# Editing an antibody Fv against MreC

The binder covers a surface of strands and loops on MreC, a rod shape-determining protein from Lactiplantibacillus. This surface mixes hydrophobic side chains with acidic and basic ones. All structures and binding effects described here come from computation, not experiment.

Target sequence: MTIISVGDRVTYPSVMSAGQLIIAGGVGKVVEIKPDLFGKSSRRIAVVEASGRKFEIFISALSQVN

Starting Fv: VH: EVQLVQSGAEVKKPGSSVKVSCKASGYSLTWSYMHWVRQAPGQGLEWIGEIDPEDGETKYNQKFKDRATLTVDKSTSTAYMELSSLRSEDTAVYYCARDLPIEPYIGMAVWGQGTLVTVSS VL: DIQMTQSPSSVSASVGDRVTITCKASQSISNYLAWYQQKPGKSPKLLIYKAGNLFSGVPSRFSDSGSGTDFTLTISSLQPEDFATYFCQQDYSFPLTFGGGTKVEIK

This is the structural model for those sequences.
């Protein structure tokens, strides 16, 4: 349905593991879309910029902001 | 909280099959890969394979390709590993484990509690 | 398949000691190496990923060095809770493979 593209505003989830917050969810901007490293899978990876930092995330975990 | 909860211990006879379940909670199953790893008593860790829960695509360690089957049920957020033609050397603790969706290839950050499978006559 | 060779297989050390564990890959794995800690009866716990990156919640006394084929895990000041077996793992190519483990015993 909706394709996530460079320049889109997106939401990303909070991720908790073993009682530890790994990343607080929020809204960011997609600044790059790249294939999986070494071609190990067909998944696409987004580089998201939020709060002055960049991080990589599988596109399947993102939702577009309207 | 991301959690992986596995089915209970099993005792199996040689030649039979076992199917271990791994229920994921705290995030969407489709956000990252699920790995399966085993550990024989007193020994190291051995990667069995991985499955992409979004489309069911699998990668297997060639050692297990003919006997292992990885599946997912998205509706129950549960991954499965089935191992057929069991032998005594398949006695091990079987783990499900997964990456987090951020920083791909961070490693296996979340592990299930393990399922002991004992294969004996 | 990429073979991961760990040494030593075990080490006895005292609280406060510096402990170093080595891991050697049979071919270059760049920096795609992870370290895990496993206590008896428990699942492995991720310590370090992509060589040099400390996982969230892991004490700073754990560090690693290396790239390519030769890697080390260092515990700068051993604590009683660090009694465990440590495994390296390459995440460079399939099949994913683990080192044979190093058991750290507290004297």

Binder residues are marked HC (heavy chain) or LC (light chain), and unmarked residues are the target's. Numbering runs sequentially along each chain. Each mutant is compared with the baseline, the best design so far.

## HC W31D, L100S and E103M

What happens when HC W31D, L100S and E103M come together?

Predicted affinity increases, and this mutant becomes the baseline. HC Trp31 gives up Pro13 and Ala61, and HC Leu100 gives up packing against Val15 and Ile22; their replacements only graze the target. HC Met103 trades the glutamate's backbone hydrogen bond with Glu56 for packing against Val15 and Ile23. The pose also shifts, so the credit cannot be divided here.

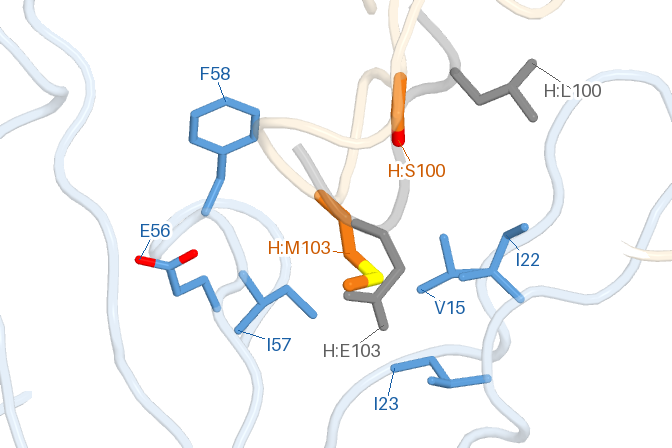
HC E103M and L100S near Val15, Ile22 and Ile23, with the old binder laid onto the new pose, old side chains gray, new ones orange and target residues blue. The close-ups each come from a single predicted structure, whose polar contacts are dashed; only those that persist from model to model count as bonds in the text.

## HC M103E

What does reverting one position with HC M103E do?

Predicted affinity decreases sharply. No reliable pose emerges, but replacing methionine with a charge beside hydrophobic Val15 and Ile23 is a likely cause.

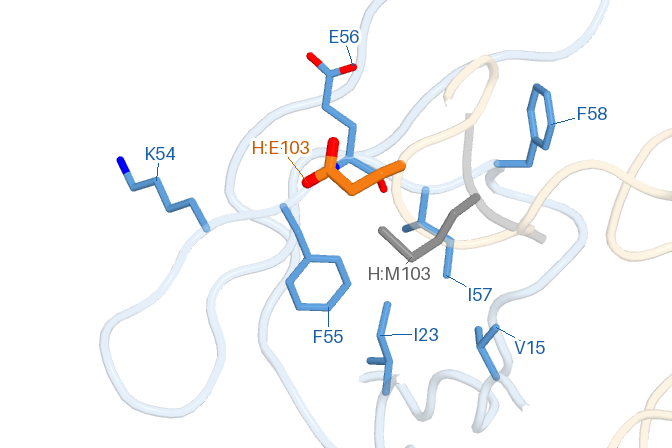
HC M103E near Val15, Ile23 and Glu56.

## HC S100G and A109E, LC D91G

How do HC S100G and A109E fare with LC D91G?

They decrease predicted affinity, and the pose is uncertain. HC Ser100 and HC Ala109 only brush the target in the baseline, whereas LC Asp91 forms a salt bridge with Lys40. Glycine cannot make that bridge, which may contribute.

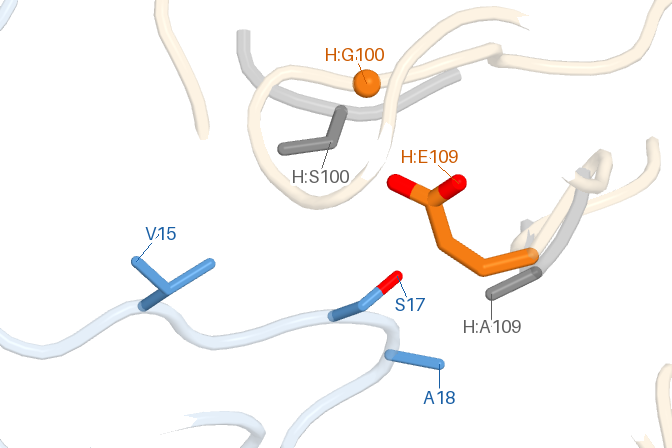
HC A109E and S100G, laid onto the earlier pose, near Val15, Ser17 and Ala18.

## HC Y105L

What follows from HC Y105L in CDR-H3?

A large decrease in predicted affinity follows. HC Tyr105 hydrogen-bonds to Asp36 and the Leu37 backbone while resting against Leu37, Ile45 and Glu56. Leucine probably suffers from lacking both ring and hydroxyl, though there is no trustworthy pose to check.

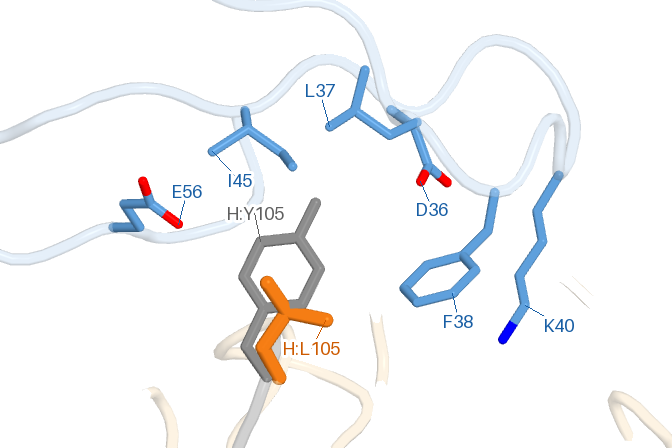
HC Y105L near Asp36, Leu37 and Ile45.

## HC I102Y

How does HC I102Y, in the same loop, compare?

Predicted affinity increases greatly, and the edit is kept. HC Tyr102 retains the isoleucine's contacts with Pro13 and Val15 and its backbone bond with Phe58, but meets Ala61 instead of Ile57. Neighboring HC Met103 gains the target's Ile22, Phe55 and Ile57, suggesting that the ring seats the loop more snugly.

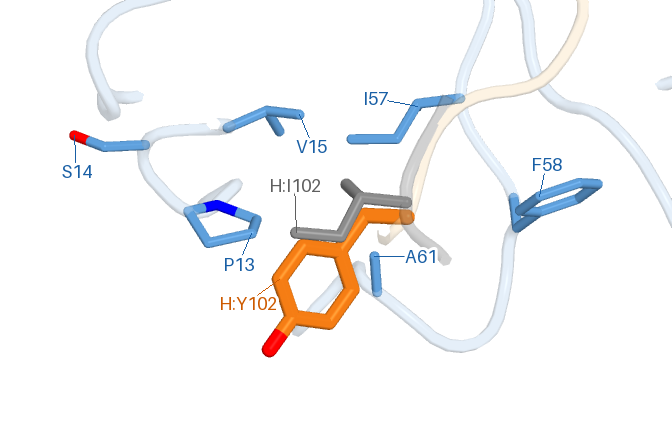
HC I102Y near Pro13, Val15 and Ala61.

## LC F55W

What does a larger ring do in LC F55W?

It decreases predicted affinity. This CDR-L2 position still covers Ser17, Gln20 and Ile22 but loses Ala18, so tryptophan may fit the patch less closely.

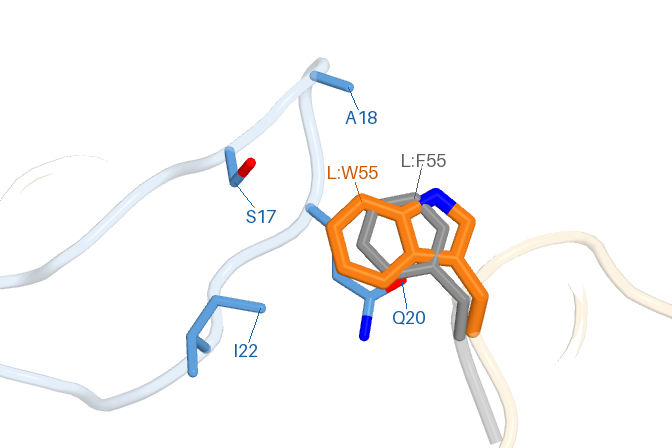
LC F55W near Ser17, Ala18, Gln20 and Ile22.

## HC S28T and Y33S

What comes of HC S28T and Y33S in CDR-H1?

Predicted affinity increases, and both edits join the baseline. HC position 28 has no lasting contact before or after. HC Ser33 drops the tyrosine's hydrogen bond and packing with Arg43, while HC Lys59 gains a bond to the Gly39 backbone. These contacts do not clearly explain the gain.

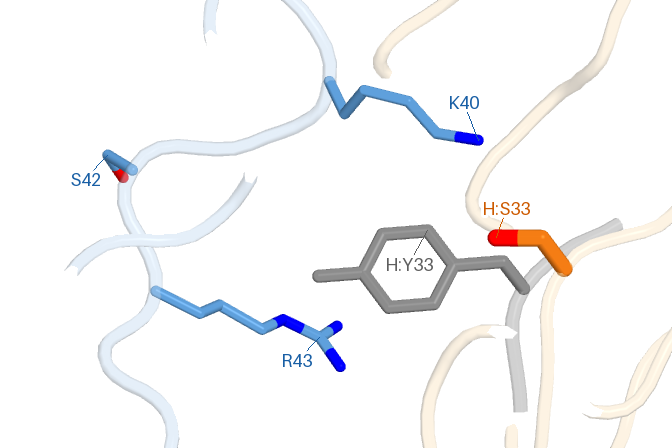
HC Y33S near Lys40, Ser42 and Arg43.

## HC M103L, LC Y92K and F94L

What if HC M103L accompanies LC Y92K and F94L?

Predicted affinity decreases steeply. HC Leu103 keeps most of methionine's partners but misses the target's Phe55, and HC Ile106 leaves Ile22. LC position 92 moves from Leu37 to Phe38, while LC Leu94 still meets Lys40. Methionine's longer reach may matter, but it is not tested alone.

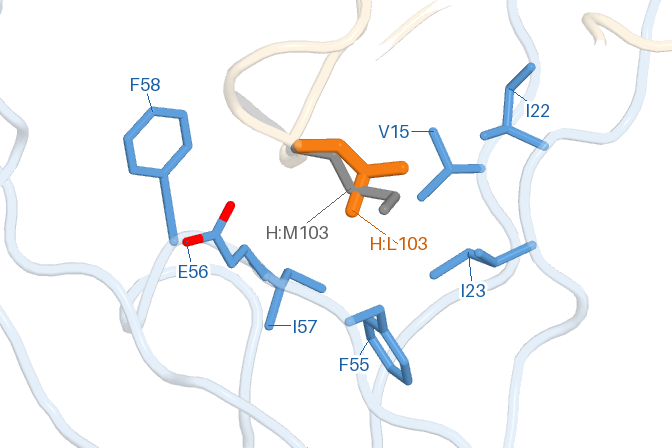
HC M103L near the target's Val15, Ile23 and Phe55.

## LC F94Y

How does the added hydroxyl of LC F94Y affect the design?

The result is a decrease in predicted affinity. The ring stays against Lys40 and adds Gly39, but HC Lys59 loses its hydrogen bond to that glycine, perhaps crowded out by the hydroxyl.

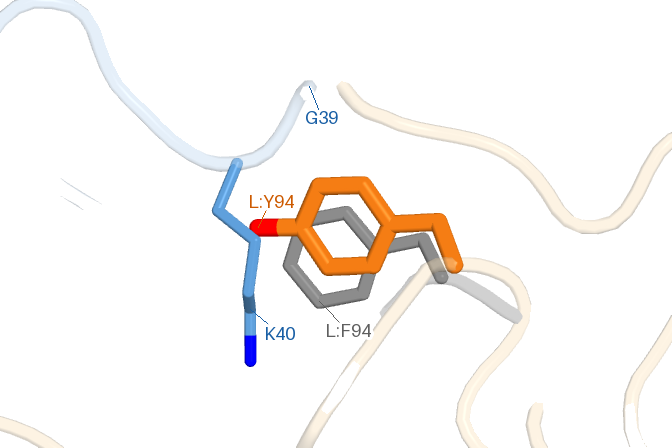
LC F94Y near Gly39 and Lys40.

## HC Y105R, LC K50I

What do HC Y105R and LC K50I do together?

They greatly decrease predicted affinity. HC Arg105 contacts Phe38 in place of the tyrosine's network around Asp36 and Leu37, and LC Ile50 cannot keep the lysine's salt bridge with Glu56. LC Tyr32 and LC Tyr92 also leave Leu37. Either edit could be responsible.

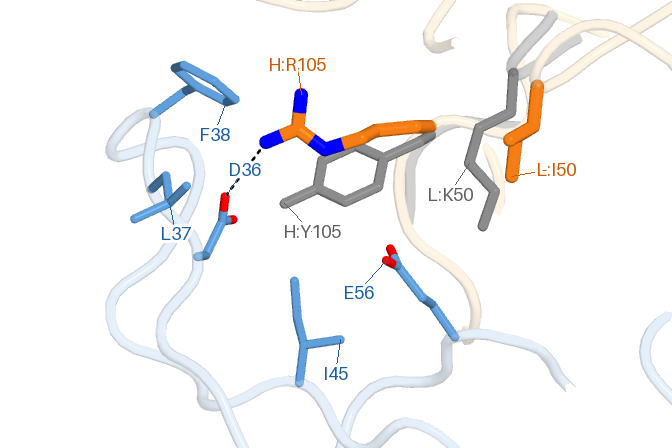
HC Y105R and LC K50I near Asp36, Leu37, Phe38 and Glu56.

## HC S100R and A109Y, LC Y92R

Where do HC S100R, HC A109Y and LC Y92R lead?

Predicted affinity decreases markedly. HC Arg100 reaches Phe58 and HC Tyr109 presses on Ser17, where the smaller originals made only glancing contacts. However, LC Arg92 loosens from Leu37, and HC Met103 and HC Ile106 both lose Ile22. The added bulk may displace CDR-H3.

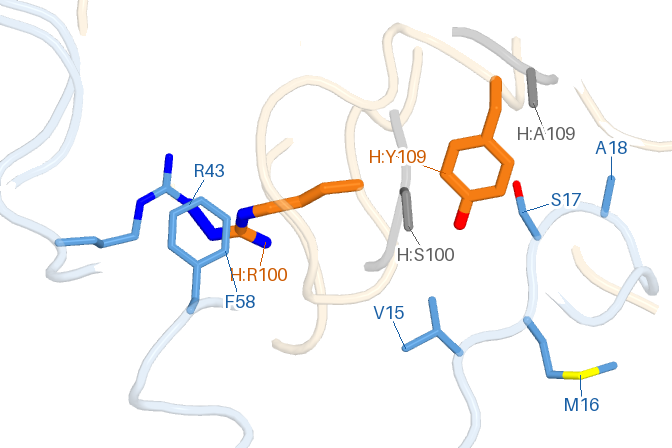
HC S100R and A109Y near Val15, Ser17 and Phe58.

## HC Y102V, LC K50L

How does pairing HC Y102V with LC K50L turn out?

It brings a large decrease in predicted affinity. HC Val102 keeps the tyrosine's partners, yet HC Met103 loses Ile22 and Ile57, and LC Leu50 forfeits the Glu56 salt bridge. Both a less supported loop and the missing charge may contribute.

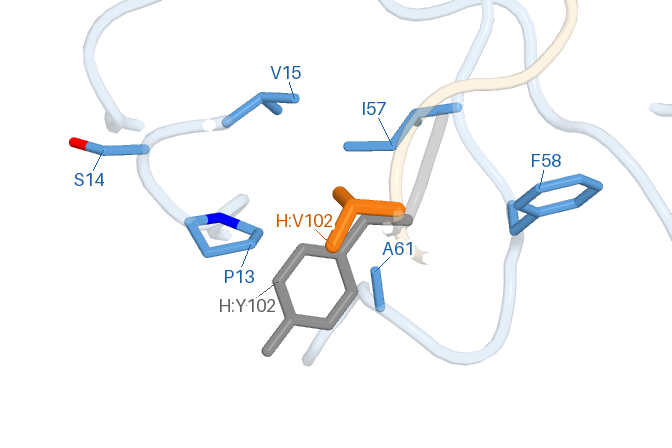
HC Y102V near Pro13, Val15, Ile57 and Ala61.

## LC F55N

What does a small polar side chain do in LC F55N?

Predicted affinity decreases sharply. Asparagine only skims Ser17, Gln20 and Ile22, which phenylalanine covers. LC Tyr49 picks up Ile22, but HC Ile106 loses it and HC Tyr102 loses Ile57. Taken with the tryptophan mutant, this suggests a preference for a phenylalanine-sized ring.

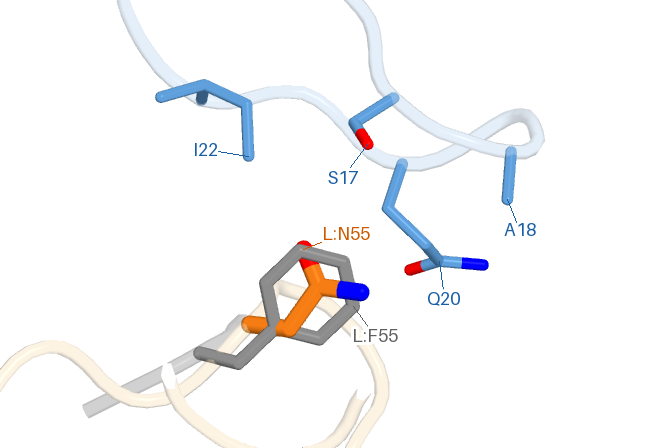
LC F55N near Ser17, Gln20 and Ile22.

## HC K59S and A109M, LC S56N

What results from HC K59S and A109M with LC S56N?

This combination decreases predicted affinity. HC Ser59 loses the bond to Gly39, and LC position 56 switches its hydrogen bond from Gln20 to the Leu21 backbone. HC Met109 gains packing against Ser17 and Ile22, possibly at the expense of HC Met103 and HC Ile106, which lose Ile22.

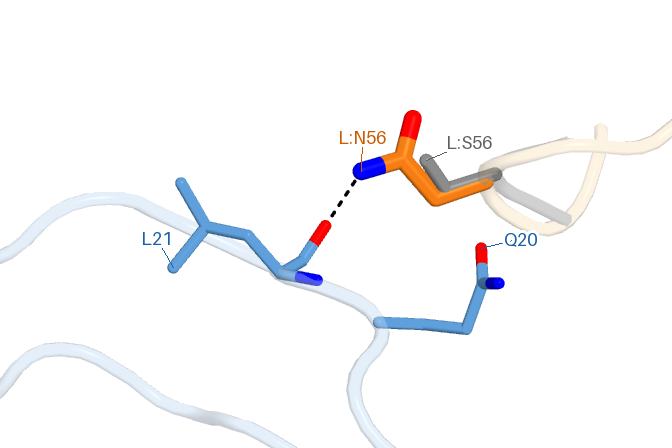
LC S56N near Gln20 and Leu21.

## HC S100N and P101H, LC Y32T

How does the design respond to HC S100N, HC P101H and LC Y32T?

Its predicted affinity decreases greatly. HC Asn100 adds a hydrogen bond to the Met16 backbone, while HC His101, like the proline, makes little contact. LC Thr32 lacks the tyrosine's Leu37 packing and Glu56 hydrogen bond. Its shorter reach could be the cause, as could removing a loop-stiffening proline.

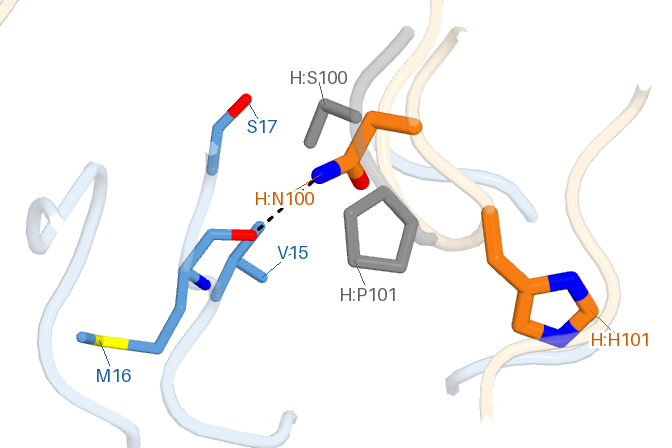
HC S100N and P101H near Val15, Met16 and Ser17.

## LC Y49W

What is the effect of the framework edit LC Y49W?

Predicted affinity decreases. Tryptophan settles against Ile22, which tyrosine only grazes, but HC Lys59 loses its bond to Gly39. The contacts do not show how these changes are linked.

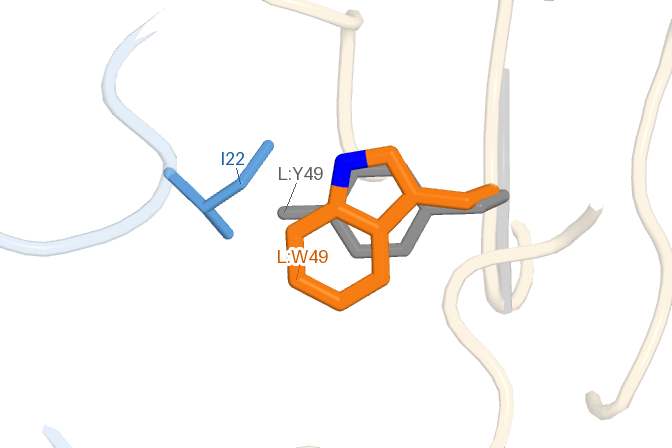
LC Y49W near Ile22.

## LC D91W

What happens with LC D91W in CDR-L3?

There is a steep decrease in predicted affinity. The aspartate's salt bridge and backbone hydrogen bond with Lys40 give way to packing against Phe38. LC Phe94 also loses Lys40, and LC Tyr92 loses Leu37. New aromatic contact apparently cannot replace the charge pair and its surrounding packing.

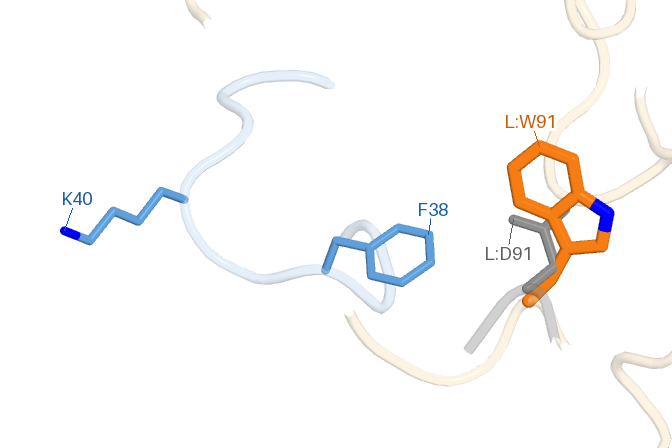
LC D91W near Phe38 and Lys40.

## What MreC wants from a binder

The best design carries HC S28T, W31D, Y33S, L100S, I102Y and E103M. Its predicted affinity is far higher than the start's, and its interface is modelled with confidence.

Final Fv: VH: EVQLVQSGAEVKKPGSSVKVSCKASGYTLTDSSMHWVRQAPGQGLEWIGEIDPEDGETKYNQKFKDRATLTVDKSTSTAYMELSSLRSEDTAVYYCARDSPYMPYIGMAVWGQGTLVTVSS VL: DIQMTQSPSSVSASVGDRVTITCKASQSISNYLAWYQQKPGKSPKLLIYKAGNLFSGVPSRFSDSGSGTDFTLTISSLQPEDFATYFCQQDYSFPLTFGGGTKVEIK

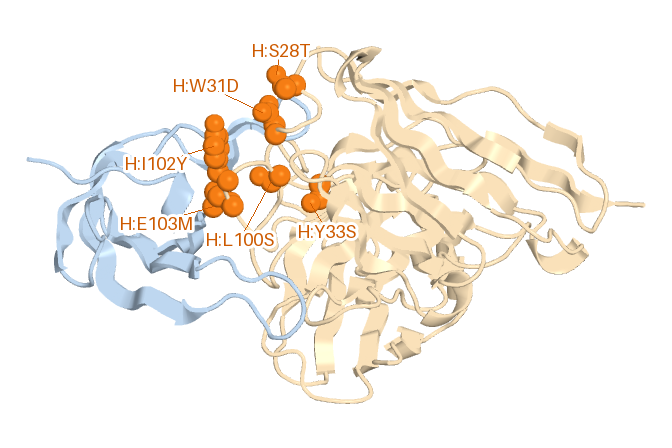
The whole final complex, with the target pale blue, the binder pale orange and side chains that differ from the start as orange spheres.

The predictions favor an interface centered on CDR-H3. HC Tyr102 supplies a ring over Pro13, Val15 and Ala61, and flexible, nonpolar HC Met103 lies against the hydrophobic strands. HC Pro104 rests on Ile45 and Phe58, while HC Tyr105 combines packing with hydrogen bonds to Asp36 and Leu37.

Around this center, they favor phenylalanine at LC 55 and LC 94, and complementary charges: LC Asp91 for Lys40 and, on evidence from combined edits only, LC Lys50 for Glu56.

They disfavor an acid at HC 103, replacing HC Tyr105, and resizing LC Phe55. Mutants that enlarge HC 100 or HC 109 also lose predicted affinity, although other edits always accompany them. On this surface, a new contact often comes with the loss of established ones nearby.